The target is the addiction module toxin RelE from the Patescibacteria group: MKVIYHPEVEEKIRSLPDEDRARVVKVIDLFSDYKFRLTQIYLKKITKDIWELRGGRYRLLFGIIDRNIIVVTMFRKQTQRTPIREIKLAVRRFKDYEI

The starting binder is a 126-residue nanobody: QVQLQESGGGLVQAGGSLRLSCAASGRTRGIRAMGWYRQAPGKEREFVATIVGRGITEYADSVKGRFTISRDNAKNTVYLQMNSLKPEDTAVYYCAATRSLYPLEDYSSPSVYDYWGQGTQVTVSS

Backbone model:
Amino acid sequence: MKVIYHPEVEEKIRSLPDEDRARVVKVIDLFSDYKFRLTQIYLKKITKDIWELRGGRYRLLFGIIDRNIIVVTMFRKQTQRTPIREIKLAVRRFKDYEI
Amino acid sequence: QVQLQESGGGLVQAGGSLRLSCAASGRTRGIRAMGWYRQAPGKEREFVATIVGRGITEYADSVKGRFTISRDNAKNTVYLQMNSLKPEDTAVYYCAATRSLYPLEDYSSPSVYDYWGQGTQVTVSS
């Protein structure tokens, strides 16, 4: 199972401070190892196709295509609820990967 | 199991435009990305552009702003619109396709593509 970042997400991760980037990479590695066995501390279902992965102050929205993890948004946590704008963006970007 | 057929090449003056097409046939279900490479005489084959899924694109630096890759969603056909052509763009242009998703940067490597066309000549004269 490979991790594929949407270009905008990859750029965001690259621009993070080293400590923050390490936290994001670590939670992605945890998901790569444990998949959906992760607890709700790290993982929450958002829509039918979109999940939220929780890494410190950051949240990553992703879906699965052909056993690949497609990370479509990343944002800094501001509230307990996932912003509707981020969910809509994740759905739109995820559809760009579908054929 | 997949055949790729390029068309639209030819002779054009510097500053001109051409539109290349690549039609995929055969077992085309599951093609995740298609792209273009080119090879000039005496040089190695080089990446030009790729389109992943419905519209995620990447370009070689040498063609950014001049070339546009696009896909017809109803057909398994990809296009390369080439504007502001230069003599340095003279090459055989190859279409390529893969059934696999990769990080976007990986599509600049020819090793990620499963299928290749036979190529179409583009010649840009001064």

Numbering runs sequentially along each chain, without an antibody scheme. All structures and binding effects here are computed predictions, and experiments might show otherwise.

The site joins three parts of RelE: the N-terminal stretch from Lys2 to Glu10, the strands and loop around Asp66, and the C-terminal helix end and tail, Lys95 to Ile99.

At the start, the nanobody's CDR1 loop forms a salt bridge from Arg32 to target Asp66. In CDR2, Arg54 hydrogen-bonds to the target's C-terminal backbone, while Ile56 rests against target Pro7, Asp96 and Tyr97. In CDR3, Leu101 meets target Lys2 and Ile65, Leu104 covers target Pro7, and Glu105 lies near the like-charged target Glu10. Each variant swaps binder residues in the working design, the best one so far.

## Variant 1: positions 30, 32 and 55

With arginine in place of Gly30, histidine in place of Arg32 and arginine in place of Gly55, the variant is predicted to perform better than the starting design. Gly30 had no steady contact, but Arg30 takes over the salt bridge to target Asp66. His32 hydrogen-bonds to that aspartate and lies against it and target Ile99.

Where Gly55 only grazed target Asp96, Arg55 packs against it and adds a hydrogen bond between backbones. Binder Leu101 also reaches target Asn68. The credit cannot be divided from this comparison, and all three swaps are carried forward.

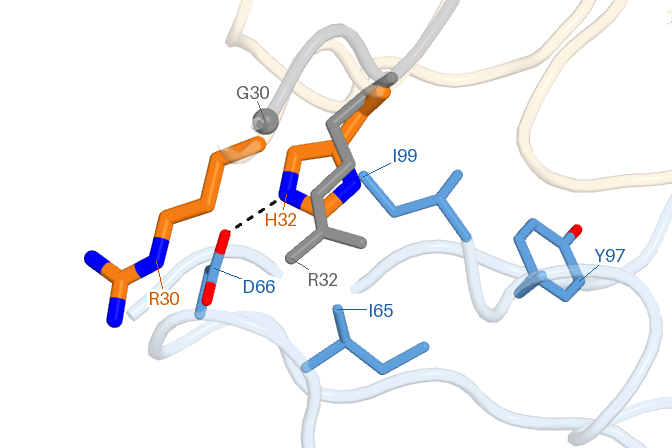
Histidine in place of Arg32 and arginine in place of Gly30, old side chains gray and new orange, with target Ile65, Asp66, Tyr97 and Ile99 in blue. Each close-up shows one of several predicted models, with close polar atoms joined by dashes; the text counts only contacts that most of the models share.

## Variant 2: position 30

Think of glycine in place of Arg30 as a predicted downgrade to binding. The salt bridge to target Asp66 disappears, leaving a faint touch on target Ile99. This reversal isolates one earlier swap and suggests that its positive charge matters. Arg30 stays.

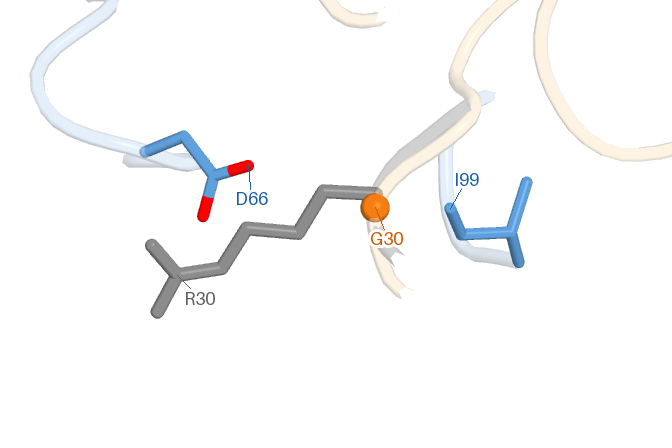
Glycine in place of Arg30, with target Asp66 and Ile99.

## Variant 3: position 104

In terms of modelled binding, isoleucine in place of Leu104 is an improvement over the working design. Both isomers rest on target Pro7, so the contacts do not explain the gain. Branching nearer the backbone may fit the proline ring better. Ile104 is kept.

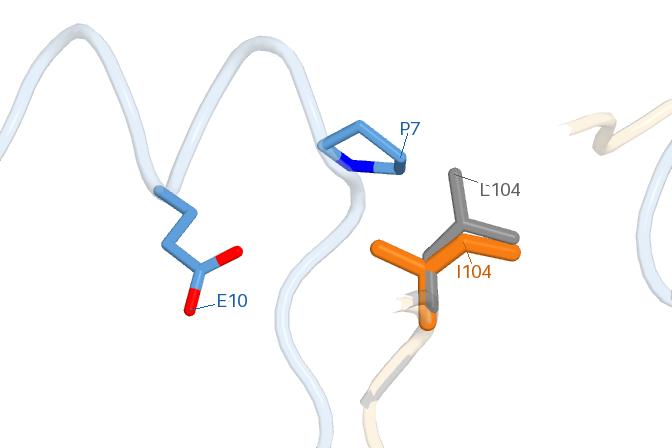
Isoleucine in place of Leu104, with target Pro7 and Glu10.

## Variant 4: position 103

The variant with asparagine in place of Pro103 is predicted to outperform the working design. Proline only brushed target Ile4, whereas asparagine hydrogen-bonds to the backbone of target Tyr5. A strand's exposed backbone offers polar partners, which plausibly suit an amide better than a proline ring. Asn103 is adopted.

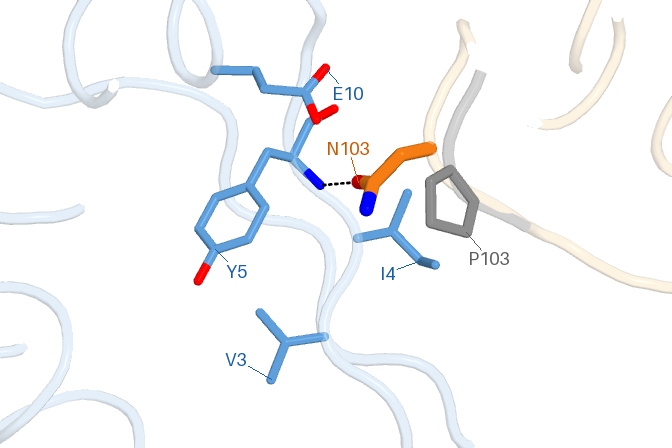
Asparagine in place of Pro103, with target Val3, Ile4, Tyr5 and Glu10.

## Variant 5: position 55

Think of isoleucine in place of Arg55 as neutral for predicted binding. Isoleucine still leans on target Asp96 but loses the backbone hydrogen bond. Binder Arg54 trades its packing against target Glu98 for a salt bridge to Asp96, which may compensate. Arg55 remains.

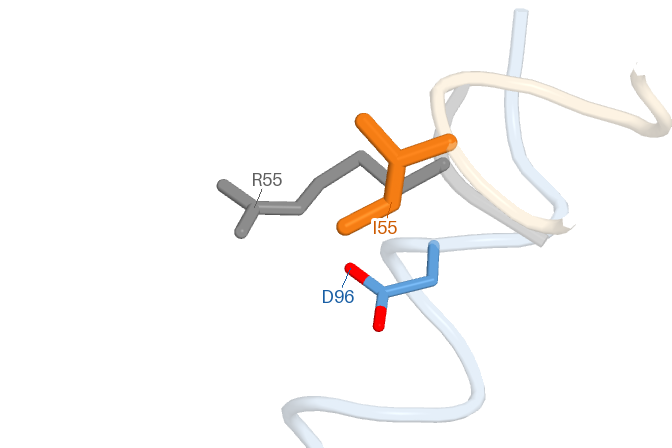
Isoleucine in place of Arg55, with target Asp96.

## Variant 6: position 32

For computed binding, methionine in place of His32 is a step backward. The hydrogen bond to target Asp66 gives way to packing against target Ile99, a contact that the binder's framework Asn73 loses. Nonpolar contact seems a poor substitute for the polar bond, and His32 stays.

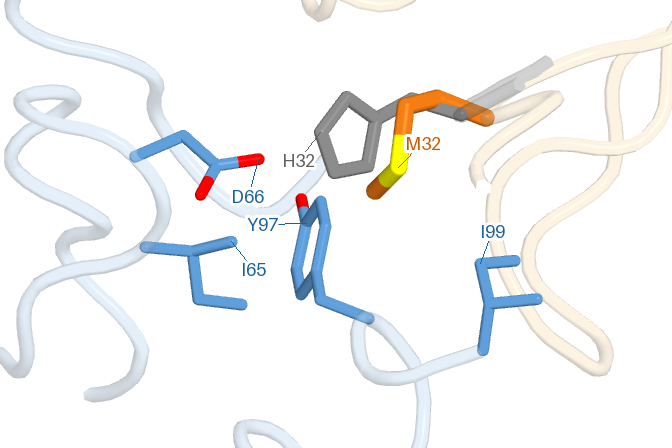
Methionine in place of His32, with target Ile65, Asp66, Tyr97 and Ile99.

## Variant 7: position 32

With leucine in place of His32, the variant is predicted to perform far worse than the working design. Leucine also settles against target Ile99 and cannot hydrogen-bond to target Asp66. The contacts leave unclear why it costs more than methionine. The swap is dropped.

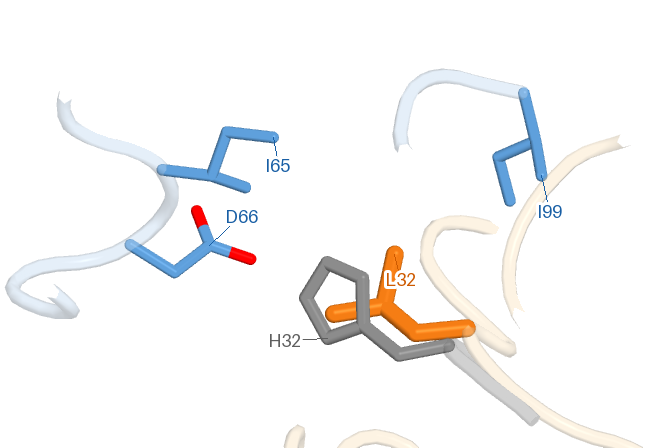
Leucine in place of His32, with target Ile65, Asp66 and Ile99.

## Variant 8: position 30

Lysine in place of Arg30 counts as a neutral swap for expected binding. It keeps the salt bridge to target Asp66 and also packs against that residue, so either long, positive side chain appears to serve. The working design retains arginine.

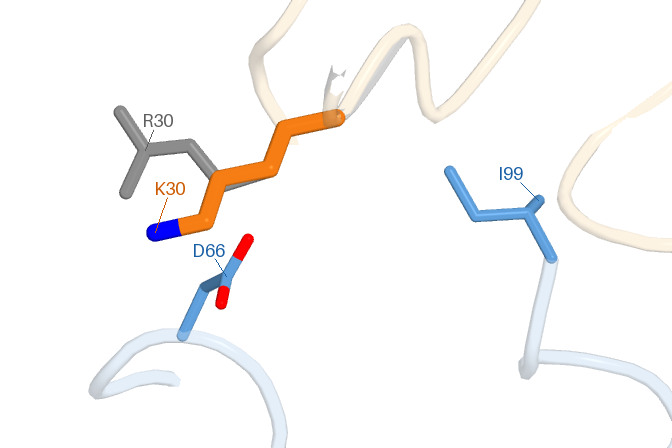
Lysine in place of Arg30, with target Asp66 and Ile99.

## Variant 9: positions 55, 56 and 105

Lysine in place of Arg55, threonine in place of Ile56 and tyrosine in place of Glu105 are together a large step backward in predicted binding. Lys55 loses the backbone bond to target Asp96, and the smaller Thr56 keeps only target Pro7 among isoleucine's partners. Tyr105 removes the like-charge pairing but scarcely reaches target Glu10 and Glu11.

Binder Arg54 and Asn73 also lose their packing against the target's tail. No single swap can be blamed, and none is kept.

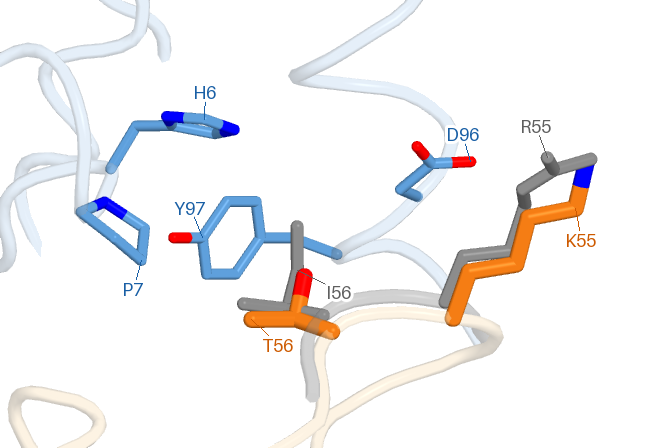
Threonine in place of Ile56 and lysine in place of Arg55, with target His6, Pro7, Asp96 and Tyr97.

## Variant 10: positions 31, 53 and 103

With valine in place of Ile31, asparagine in place of Gly53 and glutamate in place of Asn103, the variant is expected to perform far worse. Previously Ile31 and Gly53 skimmed the target's C-terminal end, and Asn103 bonded to target Tyr5. The variant cannot be placed reliably on RelE, so there are no new contacts to interpret. It is set aside.

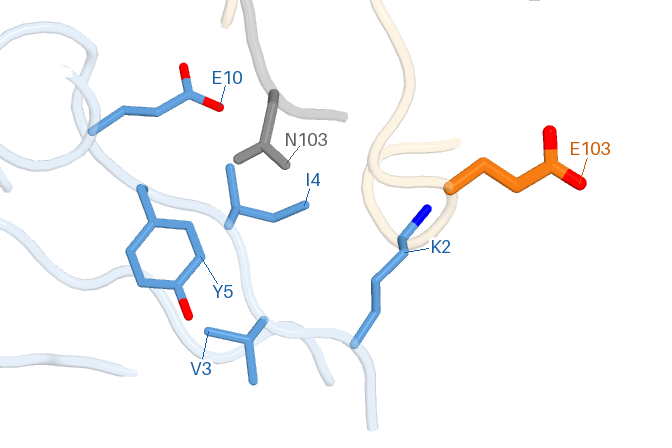
Glutamate in place of Asn103, overlaid on the earlier design's pose, with target Lys2, Val3, Ile4, Tyr5 and Glu10.

## Variant 11: position 32

Think of valine in place of His32 as a modelled downgrade to binding. Valine loses the bond to target Asp66 and hardly reaches target Ile99, while contacts elsewhere are both gained and lost. Three nonpolar replacements now suggest that this position needs a hydrogen-bond donor. His32 stays.

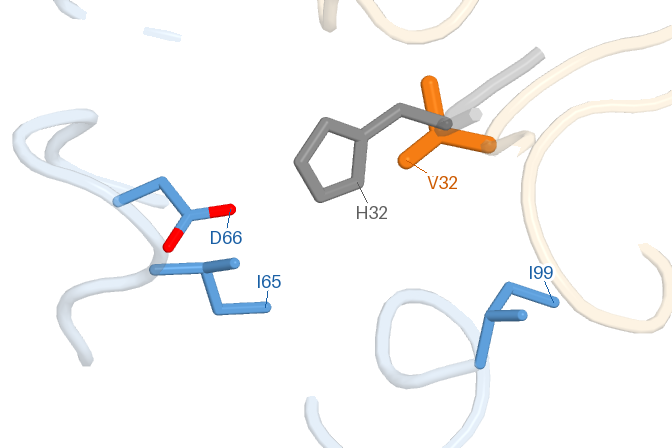
Valine in place of His32, with target Ile65, Asp66 and Ile99.

## Variant 12: position 31

In terms of predicted binding, valine in place of Ile31 is neither a gain nor a loss. Either residue merely grazes target Ile99, and binder Arg54 exchanges packing against target Glu98 for a bond to the backbone of target Lys95. Valine alone is thus unlikely to explain variant 10. Ile31 remains.

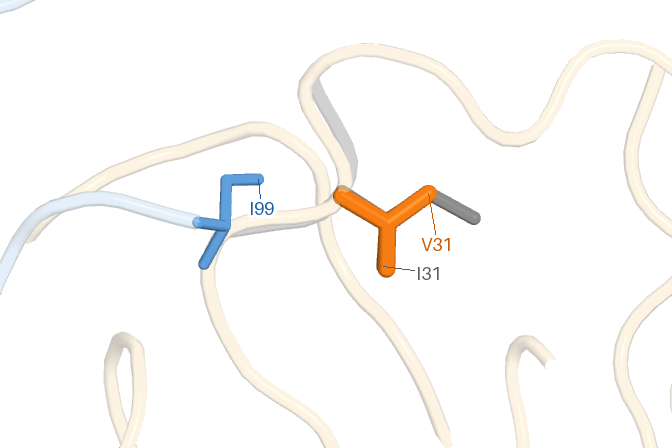
Valine in place of Ile31, with target Ile99.

## Variant 13: position 104

The variant with tyrosine in place of Ile104 is computed to perform far worse against the target. Tyrosine still covers target Pro7, and new contacts even appear, including a salt bridge from binder Glu105 to target Arg14. These do not explain the loss, though the spot may prefer a compact aliphatic group to a broad ring. Ile104 stays.

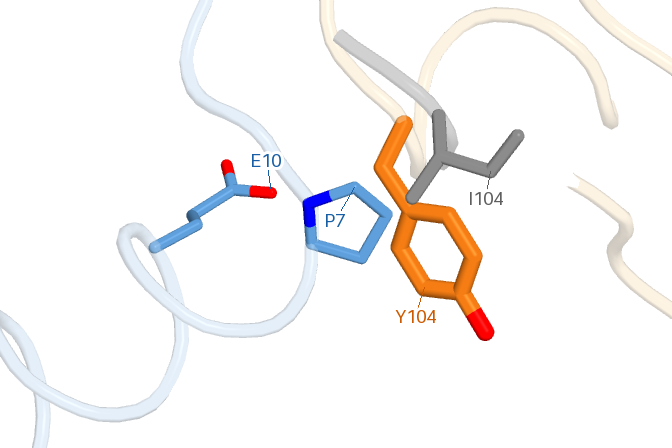
Tyrosine in place of Ile104, with target Pro7 and Glu10.

## Variant 14: position 53

Leucine in place of Gly53 amounts to a severe downgrade in predicted binding. Glycine lightly touches target Asp96 through Ile99, whereas the leucine variant has no dependable bound arrangement. There may be no room for a side chain so close to the tail. Gly53 is retained.

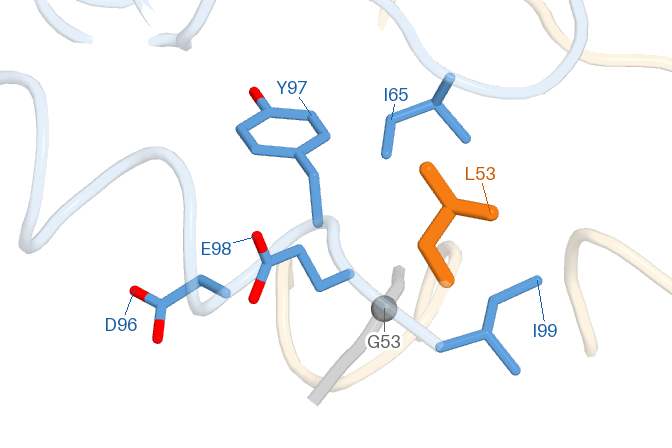
Leucine in place of Gly53, with target Ile65 and Asp96 through Ile99.

## Variant 15: position 54

For modelled binding, asparagine in place of Arg54 brings neither gain nor loss. The bond between backbones at target Asp96 survives, and packing against target Glu98 becomes a hydrogen bond to its backbone. This position probably works largely through its main chain. Arg54 remains.

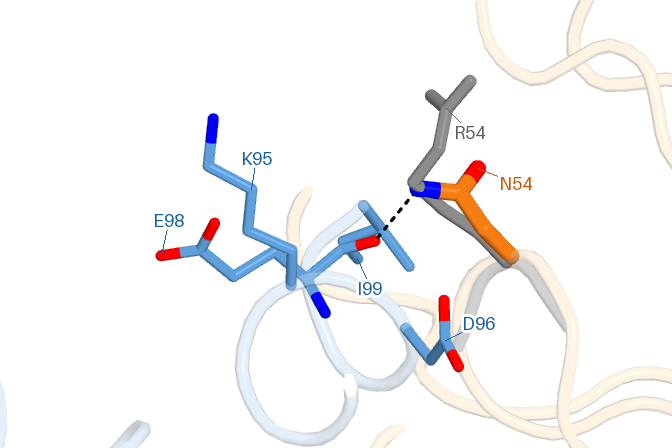
Asparagine in place of Arg54, with target Lys95, Asp96, Glu98 and Ile99.

## Variant 16: position 56

With glutamine in place of Ile56, the variant is predicted to perform worse than the working design. Glutamine holds on to target Tyr97 but loses Pro7 and Asp96. A branched hydrophobic side chain seems better at spanning these two target helices, and Ile56 stays.

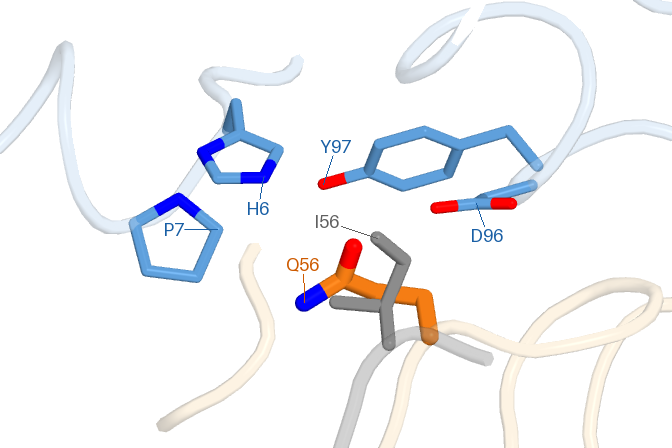
Glutamine in place of Ile56, with target His6, Pro7, Asp96 and Tyr97.

## Variant 17: positions 54, 103 and 105

Think of lysine in place of Arg54, tryptophan in place of Asn103 and asparagine in place of Glu105 as a large combined downgrade to expected binding. Lys54 preserves arginine's contacts, and Asn105 has no steady partner. Trp103 spreads over target Ile4, Tyr5 and Glu10, bonding to the target backbone at Val3 instead of Tyr5. Its bulk may be responsible, but that swap is not tested alone. All three are discarded.

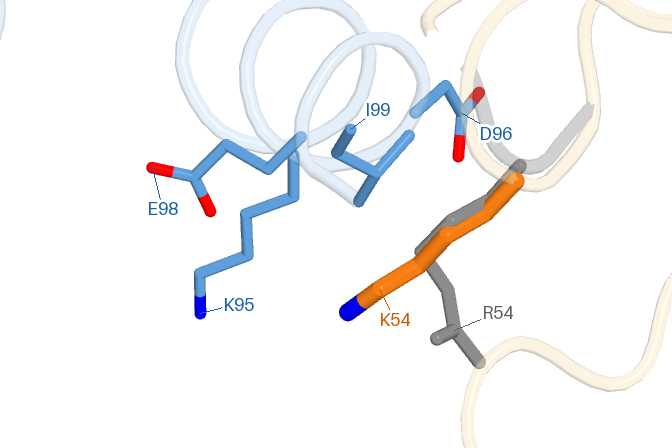
Lysine in place of Arg54, with target Lys95, Asp96, Glu98 and Ile99.

## Variant 18: position 53

In terms of computed binding, arginine in place of Gly53 is a large step backward. Where glycine made only glancing contact, arginine bonds to the backbone of target Tyr97 and presses against it and Ile99. Binder His32 and Arg54 gain contacts too, but binder Val52 loses target Tyr97 and binder Leu101 loses target Ile65. As with leucine, crowding is a plausible cause. Gly53 stays.

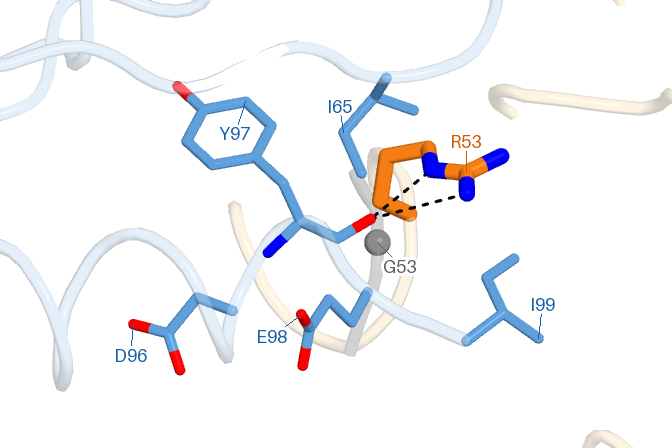
Arginine in place of Gly53, with target Ile65 and Asp96 through Ile99.

## The resulting design

The best design overall is variant 4: QVQLQESGGGLVQAGGSLRLSCAASGRTRRIHAMGWYRQAPGKEREFVATIVGRRITEYADSVKGRFTISRDNAKNTVYLQMNSLKPEDTAVYYCAATRSLYNIEDYSSPSVYDYWGQGTQVTVSS

It carries Arg30, His32, Arg55, Asn103 and Ile104. Its interface is modelled with confidence, and it is predicted to bind far better than the start.

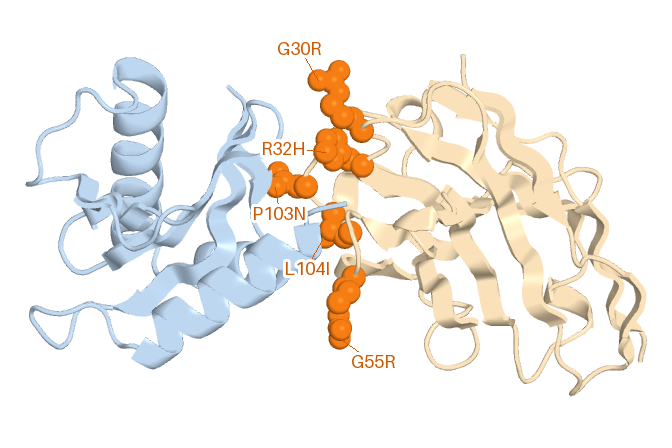
The final complex, target pale blue and binder pale orange, with side chains that differ from the start as orange spheres.

## What RelE wants from a binder

Around target Asp66, the predictions favor arginine or lysine at binder position 30 and a hydrogen-bonding histidine at 32. At the target's C-terminal end, they favor glycine at 53 and isoleucine at 56, while 54 and 55 contact target Asp96 and tolerate the single swaps tried. Along the N-terminal stretch, they favor asparagine at 103 for the backbone of target Tyr5 and isoleucine at 104 for target Pro7. Binder Val52, Asn73 and Leu101 also make contact but are never varied.

The predictions argue against glycine at 30, nonpolar residues at 32, bulk at 53, glutamine at 56 and tyrosine at 104. Extra contacts alone are a poor guide here, since several variants gain them and are still predicted to bind far worse.